Q: A leucine on a loop of the target, nitrogen fixation protein NifZ, sits against both a helix and a strand of the starting minibinder. Here are the sequences.

Target: MNKPRFSFGDEVRVVRTVRNDGTYPGLQKGDQLVRRGSIGYVREWGLYLQEHVVYQVHFPAEGRVVGCRESELIAAEVFWDAGLFQYGDQVEVNATLTLKGQVVAAPGAVGKITATGQGLQGESFTVQFGDRFLQVPARLLRQVEAG

Starting binder: SLSREERIQEAEEYFENAVERIKELLAEESGDDEVEEDELEFEYDDAEEFALGAVRTKKGIEFIFVLPLYDDDN

Backbone model:
């Protein structure tokens, strides 16, 4: 018997950005419904396909009630390091970077986060562009919405 | 905070350590005998706001490090 981890009124944090699969009214398919790290309050739960617990979670900051899978939630009091980007996020650089007169990164090319860590002056990220792995400070990156 | 010259020295040290870590990872993954097929290249250049260094393997994999030369903005 599957028992839900959360009950009505529990304060939870979503650990993955949840996007519209096309069923949320007023938005396009793929639009962001809630950003990872958002705090919400459990309203109800149900079984999807009779196996998977899905919670309906109210996110006050976004003003939405969003369906979240149990694996996407943690209790709000559990320590969670949000980070600016996570493994697998799609990003682009926000400036053109050159090395010895050749462009090694520029806006418009989409890379994928493959590692996170601490660099010389704070958070840095490794971004893969094909066979090129770029380790850059966070301020040179911006997230790209996947289509 | 640090002067530009001190920032450059920090970037050089960081890059040298990063290269050493890459060499260690390649040796661990392939073993010492197989590392000879992957040759590392060192490139370091000083951009206006950043120092950039590169390590390239013979198989065409590039690792590029972008290291700030200023400490404005977190």
């Amino acid at each position: 018997m599957n028992k839900p981890r959360f009950s009505f009124g529990d304060e939870v944090r979503v650990v993955r950005t949840v996007r519209n699969d096309g069923t949320y009214p007023g938005l396009q398919k793929g639009d962001q419904l809630v950003r990872r790290g958002s705090i919400g309050y459990v309203r109800e739960w149900g079984l999807y396909l009779q196996e998977h617990v899905v919670y309906q979670v109210h996110f006050p900051a976004e003003g939405r009630v969003v369906g979240c899978r149990e694996s996407e939630l943690i209790a709000a009091e559990v320590f969670w390091d949000a980070g600016l980007f996570q493994y697998g996020d799609q990003v682009e650089v926000n400036a053109t970077l050159t090395l010895k007169g050749q462009v090694v990164a520029a806006p418009g090319a989409v890379g994928k986060i493959t590692a996170t860590g601490q660099g010389l002056q704070g958070e840095s990220f490794t971004v893969q562009f094909g066979d090129r792995f770029l380790q850059v400070p966070a301020r040179l990156l911006r997230q790209v919405e996947a289509g | 905070s640090l002067s530009r010259e001190e920032r450059i020295q920090e970037a050089e040290e960081y890059f040298e350590n990063a290269v050493e870590r890459i060499k260690e990872l390649l040796a661990e993954e392939s073993g010492d005998d197989e590392v000879e097929e992957d040759e590392l290249e060192f490139e370091y250049d000083d951009a206006e706001e950043f120092a950039l260094g590169a390590v390239r393997t013979k198989k065409g994999i590039e690792f590029i490090f972008v290291l700030p030369l200023y400490d404005d903005d977190n």

How do they meet?

A: The binder's third strand pairs with the target's strand around F133 and Q135, while binder E10, Y14 and L67 surround that leucine, L120. Below, all residues numbered 97 or higher are the target's, and the rest the binder's. Every structure and binding effect here is computed, not measured.

Q: The first candidate has R7L and Y70F. Helix residue R7 grazes target Q121, and loop residue Y70 grazes Q121 and R139. Characterise the outcome.

A: Greatly impaired predicted binding, with no reliable placement of the binder. Such faint contacts hardly explain it.

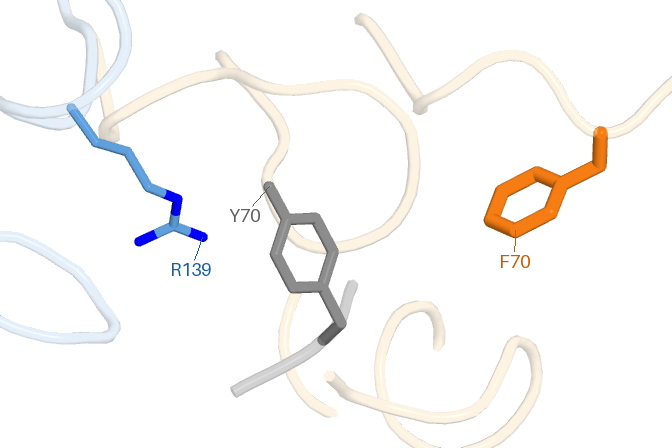
Y70F near target R139, overlaid on the earlier pose, with the old side chain gray, the new orange and target residues blue. The close-ups each come from a single predicted structure, whose polar contacts are dashed; some don't hold up in repeat predictions, and the text doesn't count them.

Q: E16R and E24A alter helix residues with no lasting target contact. They would impair recognition. True?

A: Not true; predicted recognition improves, and both are carried forward into the working design. Neither new residue engages the target. Trimming the binder's considerable negative charge may help.

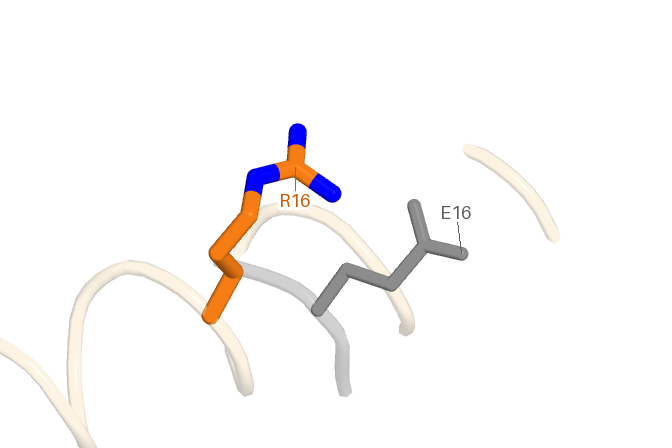
E16R, with no target residue close enough to draw.

Q: On the third strand, L67 touches target L120, and P68 touches L120, Q121 and P137. How's binding affected by L67V with P68Q?

A: Negatively, in the prediction. V67 keeps L120, and Q68 hydrogen-bonds to Q121 and R139. However, binder E49 and Y70 lose their bonds to R139, and V66 leaves P137 for L140, which may offset the gains.

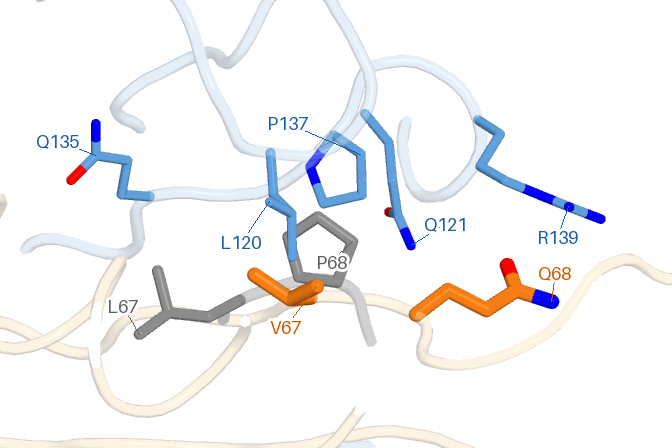
P68Q and L67V beside target L120, Q121, P137 and R139.

Q: Characterise P68Q paired instead with K23R, at a helix position that makes no stable contact.

A: Predicted binding is much weaker. R23 stays uninvolved and Q68 again bonds to Q121 and R139, while E49's salt bridge and binder E41's contact with K100 disappear. Neither change can be blamed alone.

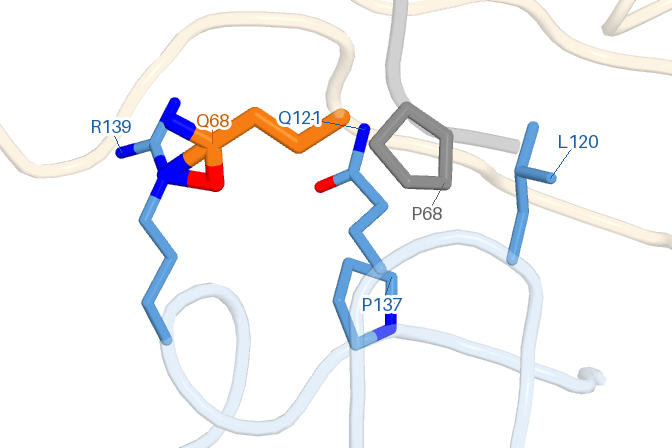
P68Q beside target L120, Q121, P137 and R139.

Q: P68Q with E12R, another helix position without regular contact, would impair recognition. True?

A: True, severely so in the model. R12 gains no partner. Q68 bonds to Q121 but only rests against R139, which loses E49 and Y70, possibly leaving its charge poorly satisfied.

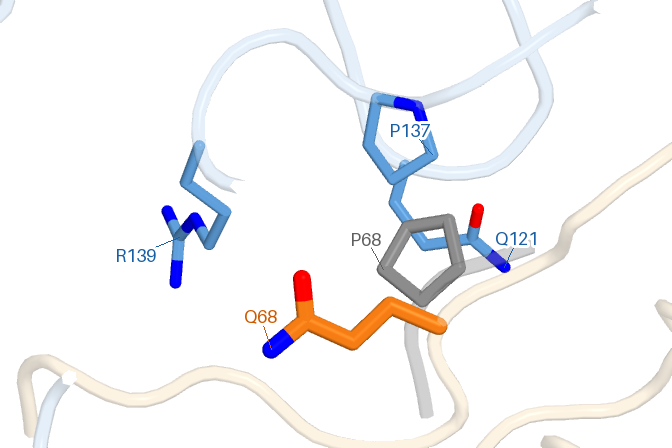
P68Q near target Q121, P137 and R139, with the old binder overlaid on the new pose.

Q: Strand residue F63 lies against target F133, and loop residue L69 brushes Q121. How's binding affected by F63K and L69F?

A: Very negatively: the prediction finds no dependable pose. Lysine probably substitutes poorly in an aromatic pairing, though L69F may contribute.

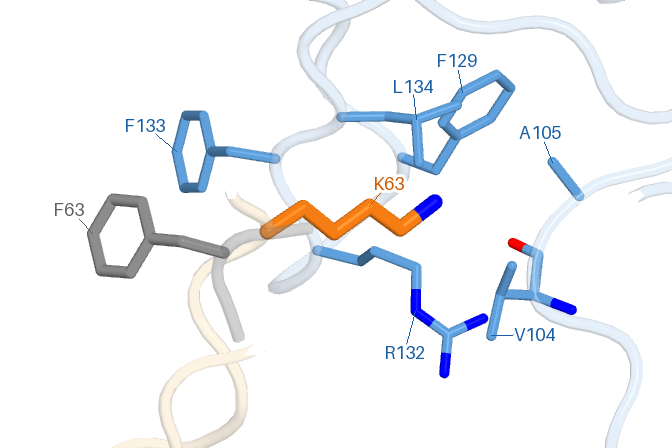
F63K near target R132, F133 and L134, overlaid on the earlier pose.

Q: Characterise R7I with E28A. In the helix, R7 skims target Q121 and E28 has no consistent partner.

A: A steep predicted decline, with no trustworthy complex. Both candidates replacing R7 fare this way, so it may support the fold, but neither isolates it.

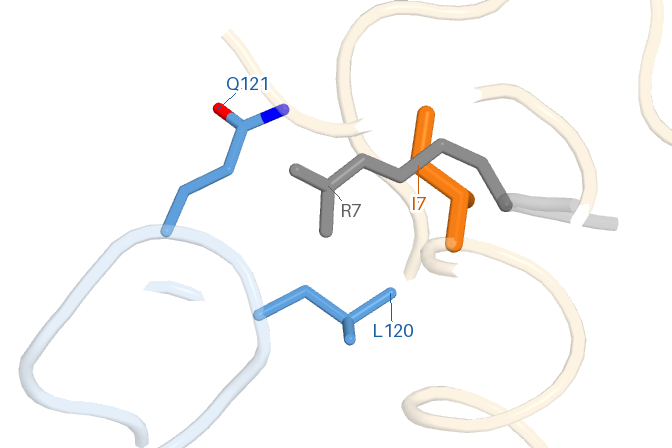
R7I near target L120 and Q121.

Q: On the pairing strand, I64 contacts target V104, R132 and L134, and V66 contacts L97, V136 and P137. I64W with V66S would impair recognition. True?

A: True; predicted recognition collapses and the pose becomes uncertain. Tryptophan may crowd this hydrophobic patch, while serine covers little of it.

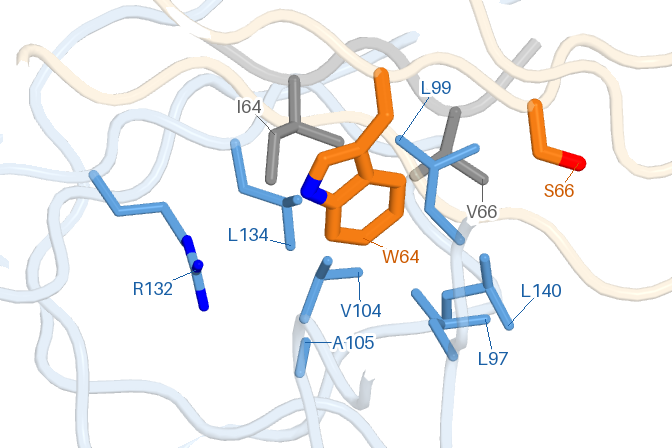
I64W and V66S near target L97, V104 and L134, overlaid on the earlier pose.

Q: Helix residue A11 just reaches target L120, while E28 has no regular contact. How's binding affected by A11R and E28D?

A: It is predicted to fall sharply, with no clear docking. Arginine may not fit beside L120, and aspartate tends to weaken helices.

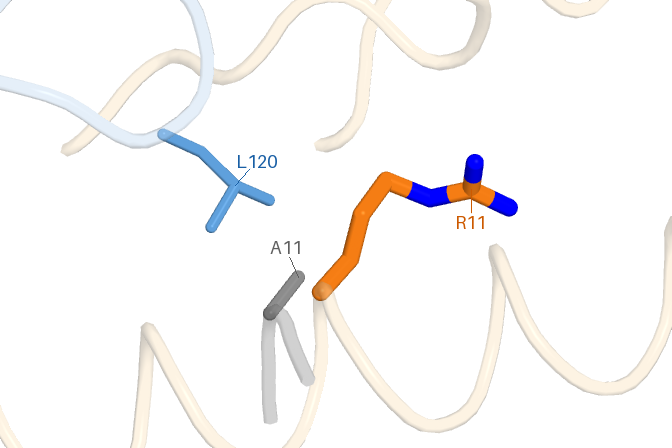
A11R beside target L120.

Q: Characterise E62R with I64H. E62 forms a salt bridge with target R132, and I64 sits against V104, R132 and L134.

A: Heavily impaired predicted binding, without a credible pose. Likely reasons are a positive charge facing R132 and a polar ring on the hydrophobic patch.

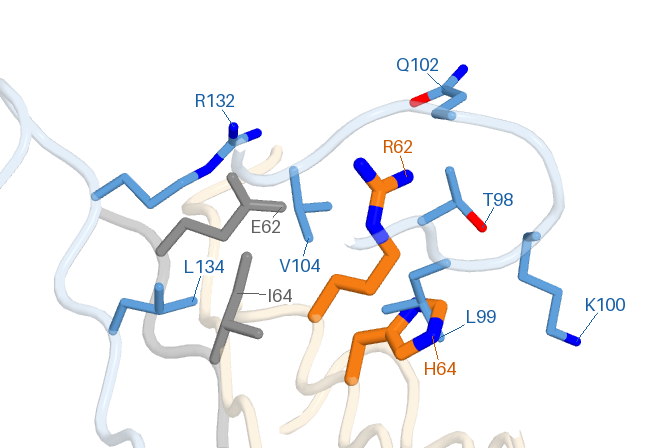
I64H and E62R near target V104, R132 and L134, overlaid on the earlier pose.

Q: L52, on the second strand, touches target L99, and loop residue D71 grazes Q121. L52Y with D71S would impair recognition. True?

A: True, the expected loss is large. Y52 keeps L99 and bonds to the T98 backbone, but S71 only brushes Q121 and R139. E49 and Y70 release R139, perhaps because the loop shifts.

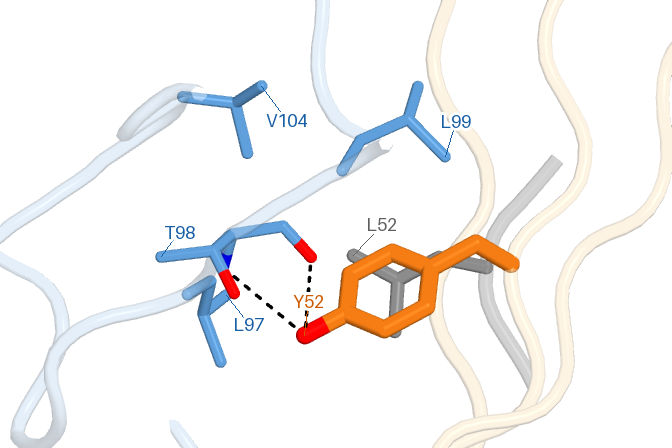
L52Y beside target L97, T98 and L99.

Q: How's binding affected by L52I, at that L99 contact, with K59E, at a loop position lacking a steady partner?

A: Very negatively, by prediction. I52 still touches L99 and E59 finds no partner, while E49 and Y70 lose their bonds to R139. Extra negative charge could be unhelpful.

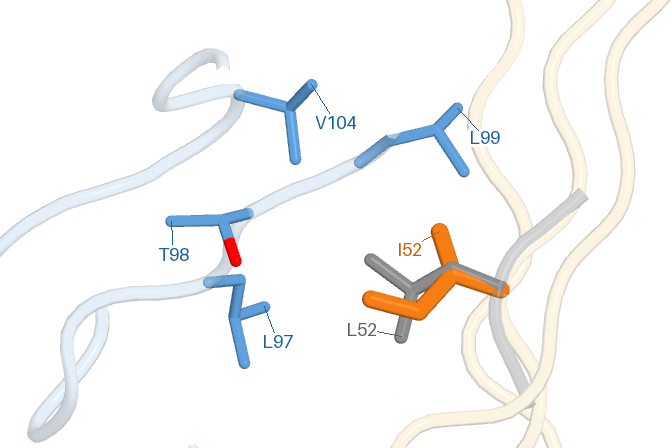
L52I beside target L97, T98 and L99.

Q: Characterise L52I with D45G, where D45 is a first-strand residue with no lasting contact.

A: Far weaker computed binding. I52 retains L99, G45 stays unengaged, and E49's salt bridge goes. Glycine may loosen the strand, or position 52 may prefer leucine's shape, since every candidate replacing it drops.

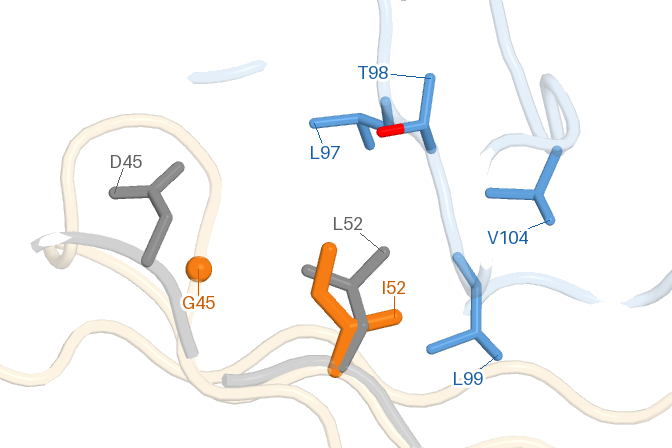
L52I, from the candidate with D45G, near target L99 and V104.

Q: Second-strand F50 rests on target P137 and L140, and P68 on L120, Q121 and P137. F50L with P68Q would impair recognition. True?

A: Not true; modelled recognition improves, and both join the working design. L50 keeps L140. Q68 touches P137 and hydrogen-bonds to R139 and the Q121 backbone, and binder D72 gains a salt bridge to R139. E49 and Y70 let go here too, so that loss alone cannot explain the earlier declines. The smaller leucine may let Q68 settle, but F50L is never tested alone.

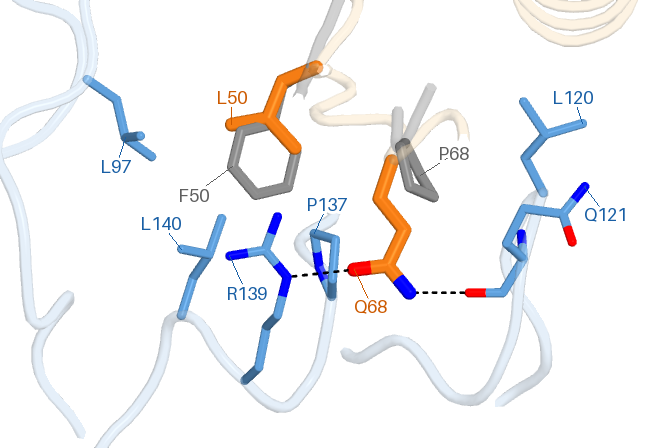
P68Q and F50L beside target Q121, P137, R139 and L140.

Q: E62 pairs with target R132, and V66 now touches L134, V136 and P137. How's binding affected by E62K and V66Y?

A: Very negatively, with no convincing predicted arrangement. Lysine probably repels R132, and tyrosine may be too bulky.

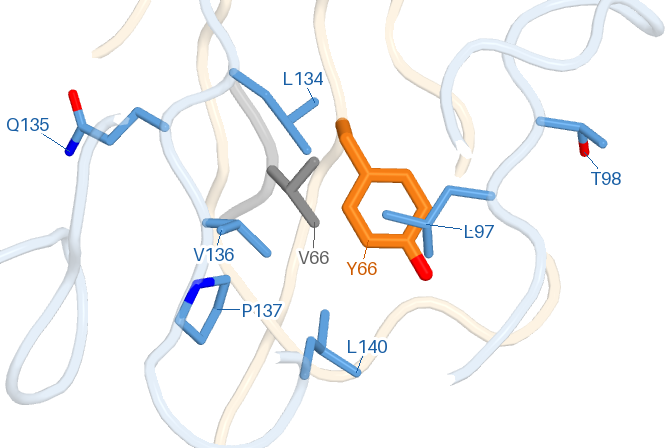
V66Y near target L134, V136 and P137, overlaid on the earlier pose.

Q: Characterise E10L with D71P. E10 leans on target L120, and D71 skims Q121.

A: Impaired binding is predicted. P71 settles against Q121, but L10 loses L120, and binder E41 and E43 lose contacts with L99 and K100. The binder may shift toward Q121 at the other edge's expense.

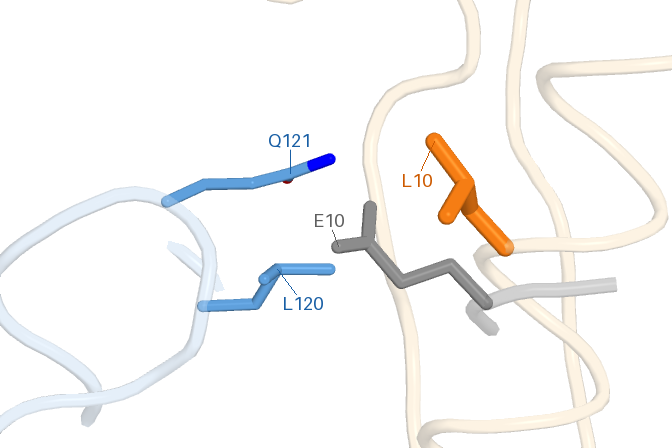
E10L near target L120 and Q121.

Q: E10H with V66A, at the contacts with target L120 and with L134, V136 and P137, would impair recognition. True?

A: True, greatly, in the prediction. H10 holds L120, though Y14 loses it. A66 preserves the backbone bond to Q135 but touches only V136, probably leaving the patch underfilled.

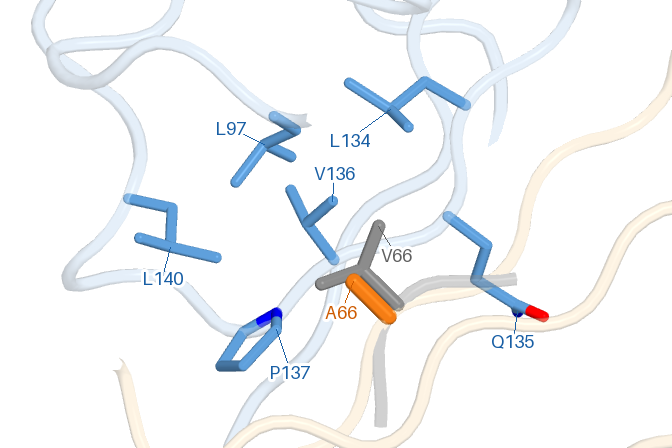
V66A beside target L134, V136 and P137.

Q: L50 touches target L140, and V66 touches L134, V136 and P137. How's binding affected by L50Q and V66I?

A: Predicted binding drops steeply. I66 reaches L97 and L140 but loses P137, Q50 only grazes L97 and L140, and D72's salt bridge goes. Polar glutamine likely suits those leucines poorly, though isoleucine may also displace its neighbours.

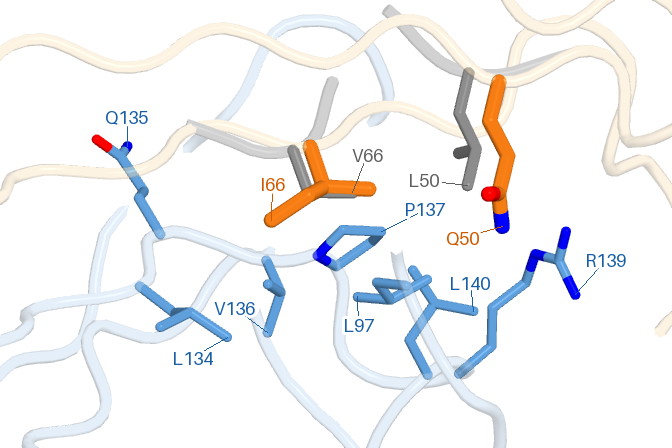
V66I and L50Q near target L97, P137, R139 and L140.

Q: Which design is best overall?

A: The one carrying E16R, E24A, F50L and P68Q. Its predicted binding is far better than the start's, and its modelled interface is confident.

Final binder: SLSREERIQEAEEYFRNAVERIKALLAEESGDDEVEEDELEFEYDDAEELALGAVRTKKGIEFIFVLQLYDDDN

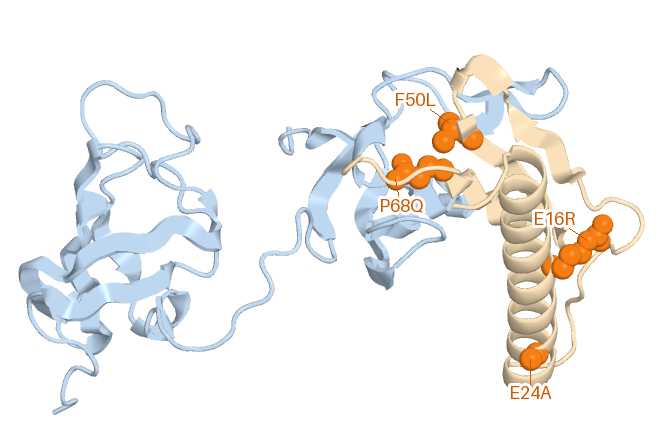
The final complex, target pale blue and binder pale orange, with changed side chains as orange spheres.

Q: What does this target want from a binder?

A: The predictions favor a strand whose backbone pairs with target D131, F133 and Q135. Along it, they favor acidic E62 opposite R132, aromatic F63 against F133, and medium-sized hydrophobic I64 and V66 over V104, L134 and V136. Binder E10, Y14 and L67 enclose L120, and leucines at 50 and 52 suit L140 and L99. Target R139 takes polar partners, Q68 and D72, although Q68 comes out ahead only alongside L50.

They disfavor positive charge at 62, bulky or polar replacements at 64 and 66, alanine at 66, and disturbing R7 or A11. Because the changes come in pairs, each single-position preference remains an inference.